The target is a SiaC family regulatory phosphoprotein domain-containing protein from unclassified Bacteroidota.

Target sequence: MNAQIIEPTIQTPYICFDPHNNKFEISGKSLPEDADEFYKPLIKWLENYKKNPNKETNFNIKLDYYNTSSARYINTIIKVLANLSLTHKVKIFWYYREIDEDMQLMGEGYSESTGVDFELVEI

Starting nanobody, numbered sequentially along the chain: QVQLVESGGGLVQAGDSLRLSCAASGLNFRYYALGWFRQAPGREREFVASIFGTGSTDYGTDSVKGRFAISRDNAKNTMYLQMNSLKPEDTAVYYCAADLVRPLSDDADYWGQGTQVTVSS

Computed backbone of the complex, before any changes:
């Protein structure tokens, strides 16, 4: 399956979904003018990845900030990964800056509600 | 199962105060964005206020921010909306909502049934 790599912009995060190198990352800021256009292809890519996934998926979420429309897609991505975790090993690394208590609490909430192996990473 | 139950609505006169409550079961309030929306007849549902587990708050308009105060009691799994200096334009059905996704929006996962607030002049 071909990797999905998108370079960051001022408004959109870096994306690296690369099964061959076992690298999965969303990082930076997410303020897309059209979140549907940015994220729907990524969701479709992940749904296809679930058909023949790696034995172990280590997924890195390192977002400095995201708006409401992006938040819905981040939630969807986490739900896709939670579904994958029912049959394959999945670990989510959730990054938060020390001063960003809201981001920390969001990661704790996702860990609690999904039961996926989250590692909360202070930066 | 998650349930959100509003209470405290009623008929009041302009200038009066009301306190709405939203009791939750089946979720841990600490991790959820909690909030209030309202819907007047013939209008779209609008955001009133929200509060997150860190205590940070957000309000829909400056008029609401100056008159309404949102708070929470995590030990009781209950959220409150203190509404002061009520105006006839505040007449609406008030809904509590909860979601893991922040900021809170009108597609939240969990909703109460609503409580009517009517403000007469």
């Amino acid at each position: 399956m071909n990797a999905q790599i998108i370079e960051p912009t001022i408004q959109t995060p870096y994306i690296c979904f690369d099964p061959h190198n076992n690298k999965f990352e969303i990082s930076g800021k997410s303020l897309p003018e059209d979140a549907d256009e940015f994220y729907k292809p990524l969701i479709k890519w992940l749904e296809n990845y679930k058909k023949n996934p790696n034995k172990e998926t280590n997924f890195n979420i390192k977002l400095d900030y995201y708006n409401t429309s992006s938040a819905r897609y981040i939630n969807t991505i986490i739900k896709v990964l939670a579904n994958l975790s029912l049959t394959h090993k999945v670990k989510i690394f959730w990054y938060y800056r020390e001063i960003d208590e809201d981001m920390q609490l969001m990661g704790e909430g996702y860990s609690e509600s999904t039961g996926v192996d989250f590692e909360l990473v202070e930066i | 199962q998650v349930q959100l139950v509003e209470s405290g609505g009623g008929l009041v006169q302009a200038g009066d105060s009301l306190r709405l409550s939203c009791a939750a079961s089946g979720l841990n309030f600490r991790y959820y964005a909690l909030g209030w929306f309202r819907q007047a007849p013939g209008r779209e549902r609008e955001f009133v206020a929200s509060i997150f587990g860190t205590g940070s708050t957000d309000y829909g308009t400056d008029s609401v921010k100056g008159r309404f105060a949102i708070s929470r009691d995590n030990a009781k799994n209950t959220m409150y909306l203190q509404m002061n200096s009520l105006k006839p334009e505040d007449t609406a059905v008030y809904y509590c909502a909860a979601d893991l996704v922040r900021p809170l929006s009108d597609d939240a996962d969990y909703w109460g049934q609503g409580t009517q607030v009517t403000v007469s002049s």

All structures and outcomes here are computed predictions, and none has been checked by experiment.

## Trial 1: all three CDRs

The combination F29->I/T54->S/R102->P is predicted to be harmful, so the starting design remains the reference. In CDR3, binder R102 lies against target M106 and forms a salt bridge with target D102; proline keeps only the methionine contact. In CDR2, serine retains threonine's hydrogen bond to target D102 and adds a backbone one, but binder F52 loses its contacts with target L105 and M106. Position 29 in CDR1 makes no lasting contact in either form. The lost salt bridge and packing may outweigh the added bond.

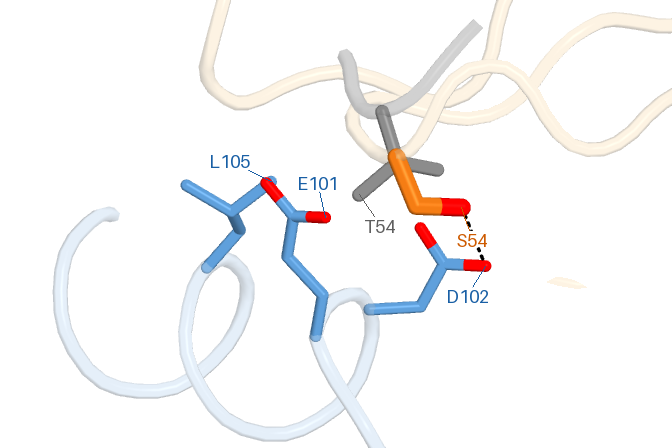
T54->S beside target E101, D102 and L105, with the old side chain in gray, the new one in orange and target residues in blue. Only one of the repeated predictions is pictured each time, with dashes for its possible hydrogen bonds; some don't hold up in repeat predictions, and the text doesn't count them.

## Trial 2: positions 52, 54 and 103

With F52->L/T54->S/P103->E, predicted binding is much stronger, and this design becomes the reference. Phenylalanine at CDR2 position 52 spans target D102, L105 and M106, whereas leucine touches only D102. Binder S54 and G53 each gain a backbone hydrogen bond to that aspartate. At CDR3 position 103, proline's contact with target T68 gives way to a glutamate that hydrogen-bonds to target Y65.

The pose shifts: binder L100 gains target M106 and a backbone hydrogen bond to target Y66, while binder R30 and V101 lose some packing. Smaller CDR2 side chains may let the loop settle around the aspartate, although no single substitution can be credited.

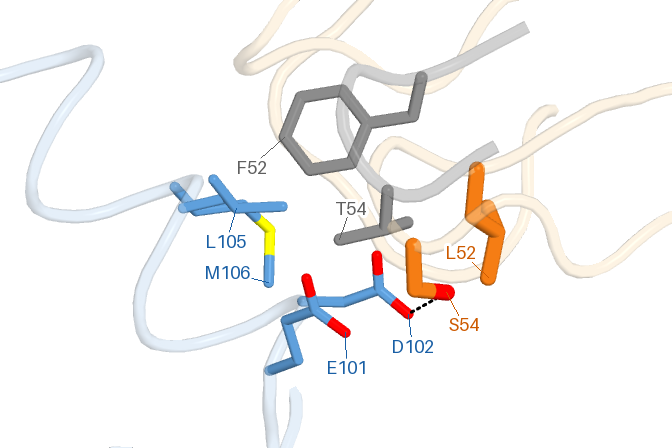
T54->S and F52->L with target E101, D102, L105 and M106.

## Trial 3: position 58

D58->T is computed to be favorable and is carried forward. Neither residue at this CDR2 position touches the target consistently, so the contacts do not explain the gain. Removing a negative charge may suit an acidic target surface.

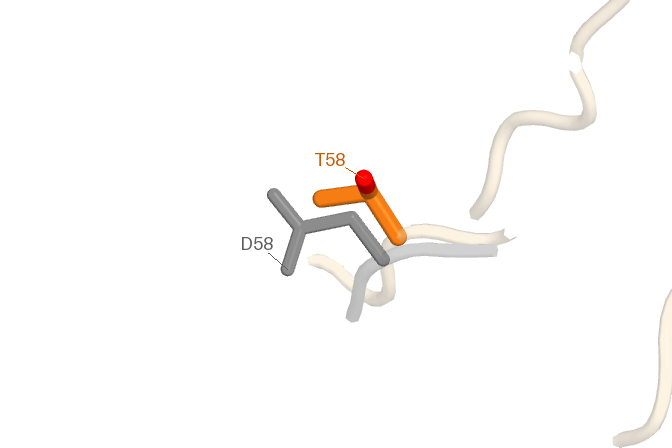
D58->T, with no target residue near enough to be drawn.

## Trial 4: positions 30, 53 and 102

The calculation strongly disfavors R30->Y/G53->H/R102->T, and the reference stands. Before the change, binder R30 in CDR1 pairs with target E108, and binder R102 pairs with target D100 while resting against target Y65. Binder G53 bonds through its backbone to target D102. The variant cannot be placed reliably, so its contacts are unknown. Losing two salt bridges and crowding the glycine site are both plausible causes.

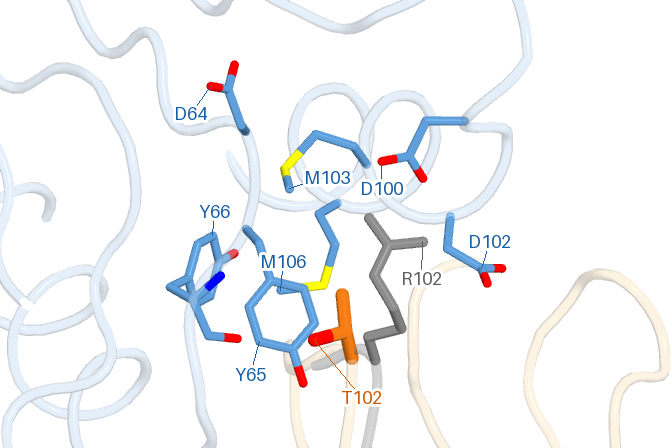
R102->T with target residues including Y65, D100 and D102.

## Trial 5: position 102

R102->E alone is predicted to be very harmful and is discarded. It puts a negative charge where arginine meets target Y65 and pairs with target D100. No dependable pose emerges, so repulsion from the acidic patch is an inference.

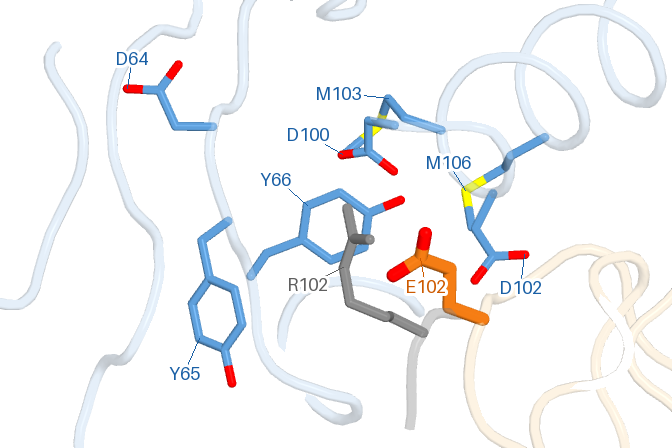
R102->E amid target residues including D64, Y65, D100 and D102.

## Trial 6: positions 56, 102 and 109

S56->N/R102->P/D109->S is predicted to be helpful and gives the new reference. Proline gives up arginine's contacts with target Y65 and D100 and nestles against target Y66, N67, T68 and M106. The backbone hydrogen bond of binder L100 moves from target Y66 to Y110, binder R30 regains target L105, and binder E103 loses its bond to target Y65. Position 56 in CDR2 stays out of regular contact, and position 109 in CDR3 stops grazing target N75.

The same proline reaches only target M106 in trial 1, which suggests that its fit depends on the surrounding loop and pose. Neither trial isolates it.

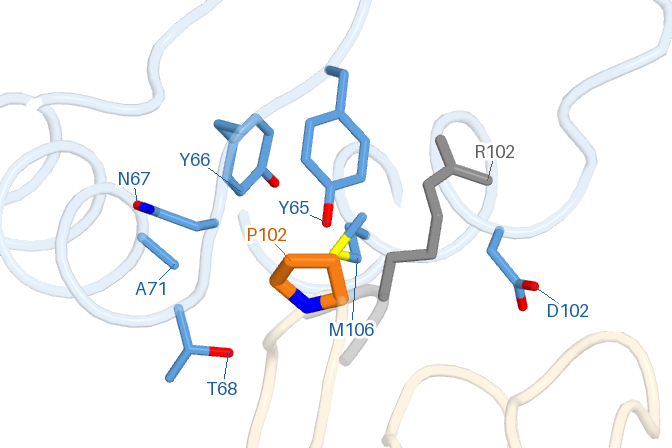
R102->P with target residues including Y66, N67, T68 and M106.

## Trial 7: position 105

Predicted binding is much weaker with S105->F, which is not kept. This CDR3 serine only brushes target T68, and phenylalanine finds no regular partner. Binder V101 and L104 gain contacts with target Y110 and R72, respectively, but binder G53 and L100 lose their backbone hydrogen bonds, and binder Y31 loses target L105. The bulky ring appears to disturb the interface well beyond its own site.

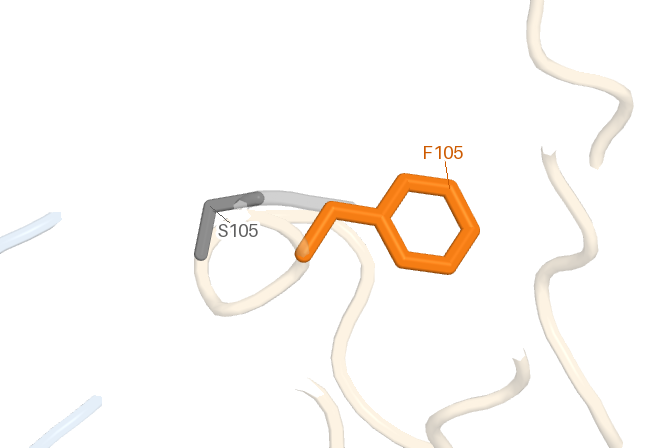
S105->F, with the old binder overlaid on the new pose and no target residue close enough to show.

## Trial 8: positions 52, 100 and 102

L52->R/L100->W/P102->S is computed to be highly unfavorable, leaving the reference unchanged. Arginine adds a salt bridge from CDR2 to target D102. In CDR3, tryptophan keeps leucine's contacts with target G109 and Y110 and adds M106, but lacks the backbone bond to Y110. Serine trades proline's broad packing for contact with target Y65 and a hydrogen bond to the target Y66 backbone. The new polar contacts apparently cannot offset the altered CDR3 fit, though the three effects are not separable.

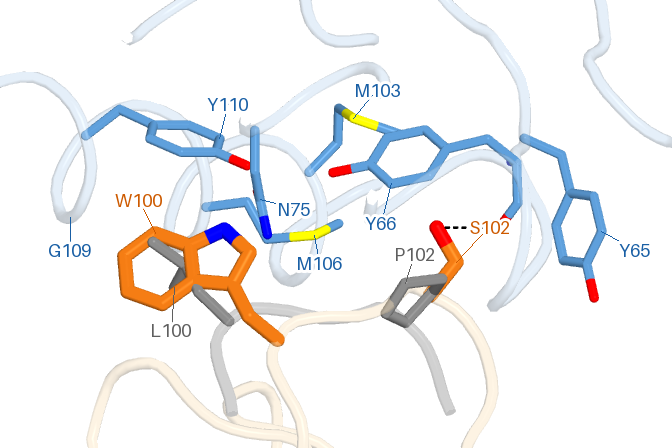
L100->W and P102->S with target residues including Y65, Y66, M106 and Y110.

## Trial 9: positions 53, 54 and 103

G53->L/S54->D/E103->Q is strongly disfavored by the calculation and is dropped. Leucine reaches target L105 but forfeits glycine's backbone bond to target D102. Aspartate replaces serine's hydrogen bonds to that same residue with a nearby like charge, and binder L52 loses touch with it too. Glutamine preserves the backbone bond that binder E103 makes to target T68, so the damage probably arises mainly in CDR2.

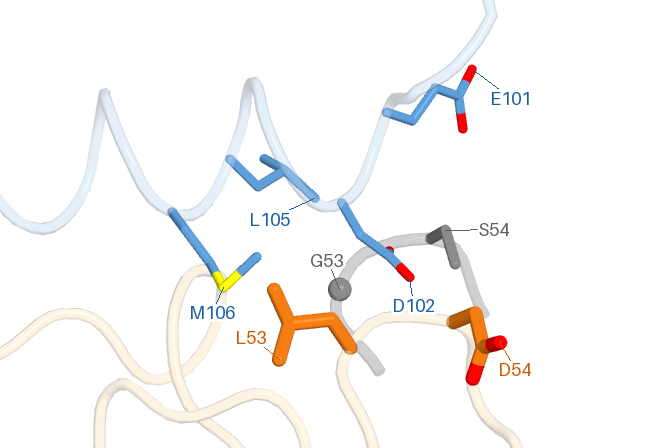
S54->D and G53->L next to target E101, D102, L105 and M106.

## Trial 10: positions 31, 52 and 54

Y31->V/L52->N/S54->Y makes predicted binding much weaker, and the reference is retained. Binder Y31 in CDR1 lies along a target helix, across L105, E108, G109 and E112. The variant adopts a different pose, with valine against target D102, L105 and M106. Neither new CDR2 residue holds on to the target, whereas both predecessors engage D102. Changing both loops likely removes the support for the reference orientation.

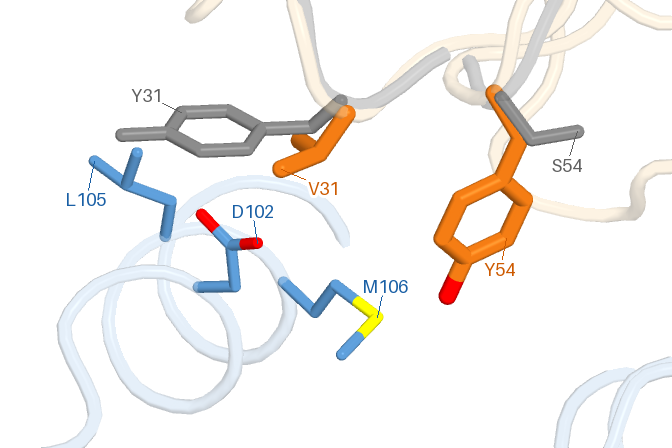
Y31->V and S54->Y with target D102, L105 and M106, the old binder overlaid on the new pose.

## Trial 11: position 31

On its own, Y31->G is predicted to be very harmful and is not adopted. Glycine merely skims target L105 and M106 in place of tyrosine's extended contact along the helix. This single substitution points to the large aromatic side chain as an important packing surface.

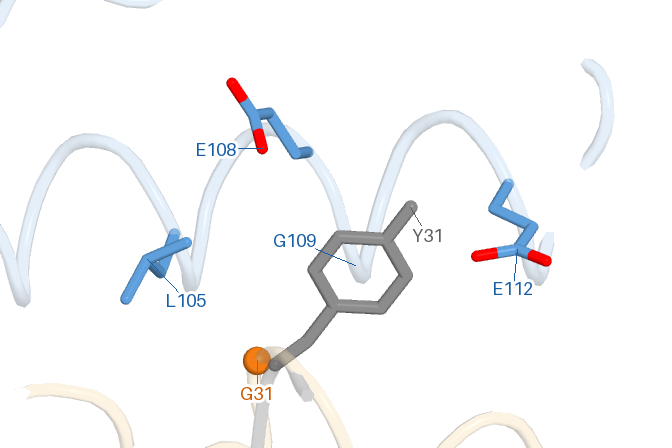
Y31->G with target L105, E108, G109 and E112.

## Trial 12: positions 28, 102 and 107

The calculation strongly disfavors N28->R/P102->W/D107->Q, so the reference holds. Binder positions 28 in CDR1 and 107 in CDR3 remain marginal, near target E112 and T68, respectively. Tryptophan keeps target Y66 and M106 but exchanges proline's contacts with target N67 and T68 for Y65 and M103. It may fit the target loop less well than the compact, rigid proline, although the other substitutions could contribute.

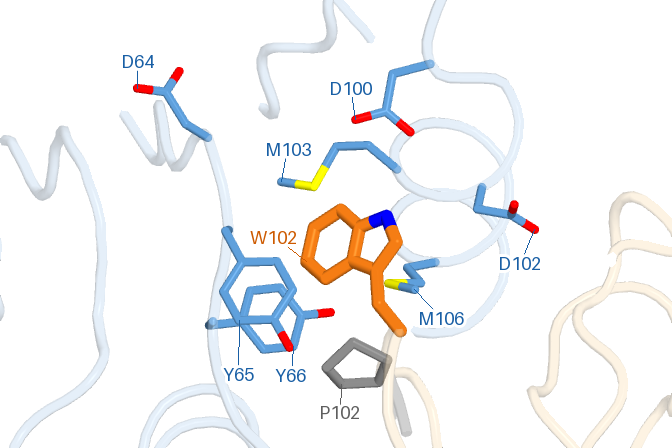
P102->W with target residues including Y65, Y66, M103 and M106.

## Trial 13: position 56

N56->D is computed to be unfavorable, and asparagine is kept. The neutral amide has no persistent contact, while the similarly sized aspartate brings a negative charge close to target D102. Electrostatic repulsion is the likely cost.

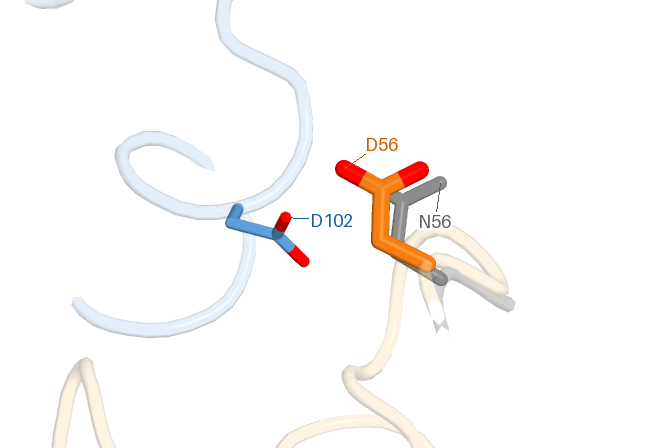
N56->D near target D102.

## Trial 14: position 100

Predicted binding is far weaker after L100->E, which is set aside. Leucine sits against target G109 and Y110, with a backbone hydrogen bond to the latter. Glutamate loses that bond and makes only glancing contacts with target A71, M106, G109, Y110 and S113. This largely nonpolar patch probably offers a carboxylate little in return for shedding water.

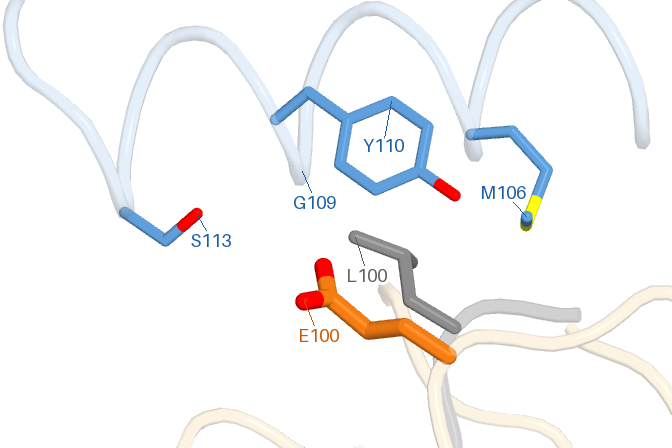
L100->E with target M106, G109, Y110 and S113.

## Trial 15: positions 52, 56 and 109

L52->W/N56->K/S109->D is predicted to be very harmful, and the reference is unchanged. Tryptophan touches target D102, as leucine does. Two previously unengaged positions gain salt bridges, binder K56 with target D102 and binder D109 with target K79, and binder E103 gains contacts with target T68. However, binder G53 and L100 lose their backbone bonds and binder Y31 loses target L105. The same losses occur in trial 7, suggesting that they matter more than added charge pairs.

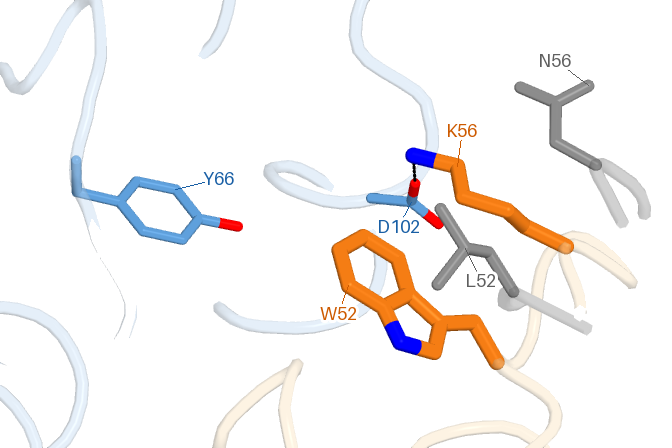
L52->W and N56->K with target Y66 and D102.

## Final design

The best design is the reference from trial 6, carrying F52->L/T54->S/S56->N/D58->T/R102->P/P103->E/D109->S. Its predicted binding is much stronger than that of the starting design, and its interface is modelled with confidence.

Final sequence: QVQLVESGGGLVQAGDSLRLSCAASGLNFRYYALGWFRQAPGREREFVASILGSGNTTYGTDSVKGRFAISRDNAKNTMYLQMNSLKPEDTAVYYCAADLVPELSDDASYWGQGTQVTVSS

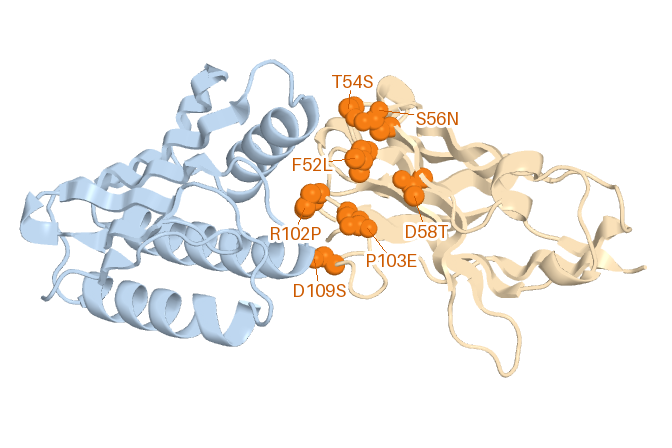
The final complex, with the target in pale blue, the binder in pale orange and side chains that differ from the start as orange spheres.

## What the target favors

The predictions favor a binder that covers the target helix from E101 to E112 and reaches the adjacent Y66 to T68 stretch. In CDR1, this calls for a large aromatic residue such as Y31. In CDR2, the preferred combination is L52, G53 and S54, a modest hydrophobic side chain followed by small, neutral residues that hydrogen-bond to target D102. In CDR3, it is nonpolar L100 against target G109 and Y110, V101 against target T68 and A71, and compact P102 between target Y66 and M106, with the E103 backbone bonding to target T68. Several of these preferences rest on combined substitutions and may depend on the pose.

The predictions disfavor acidic residues at binder positions 56, 100 and 102, and probably 54, along with removal of the ring at 31 and added bulk at 105. Every design with tryptophan at 52, 100 or 102 also fares poorly, though always alongside other changes. New salt bridges do not appear to compensate for losing the backbone hydrogen bonds of binder G53 and L100.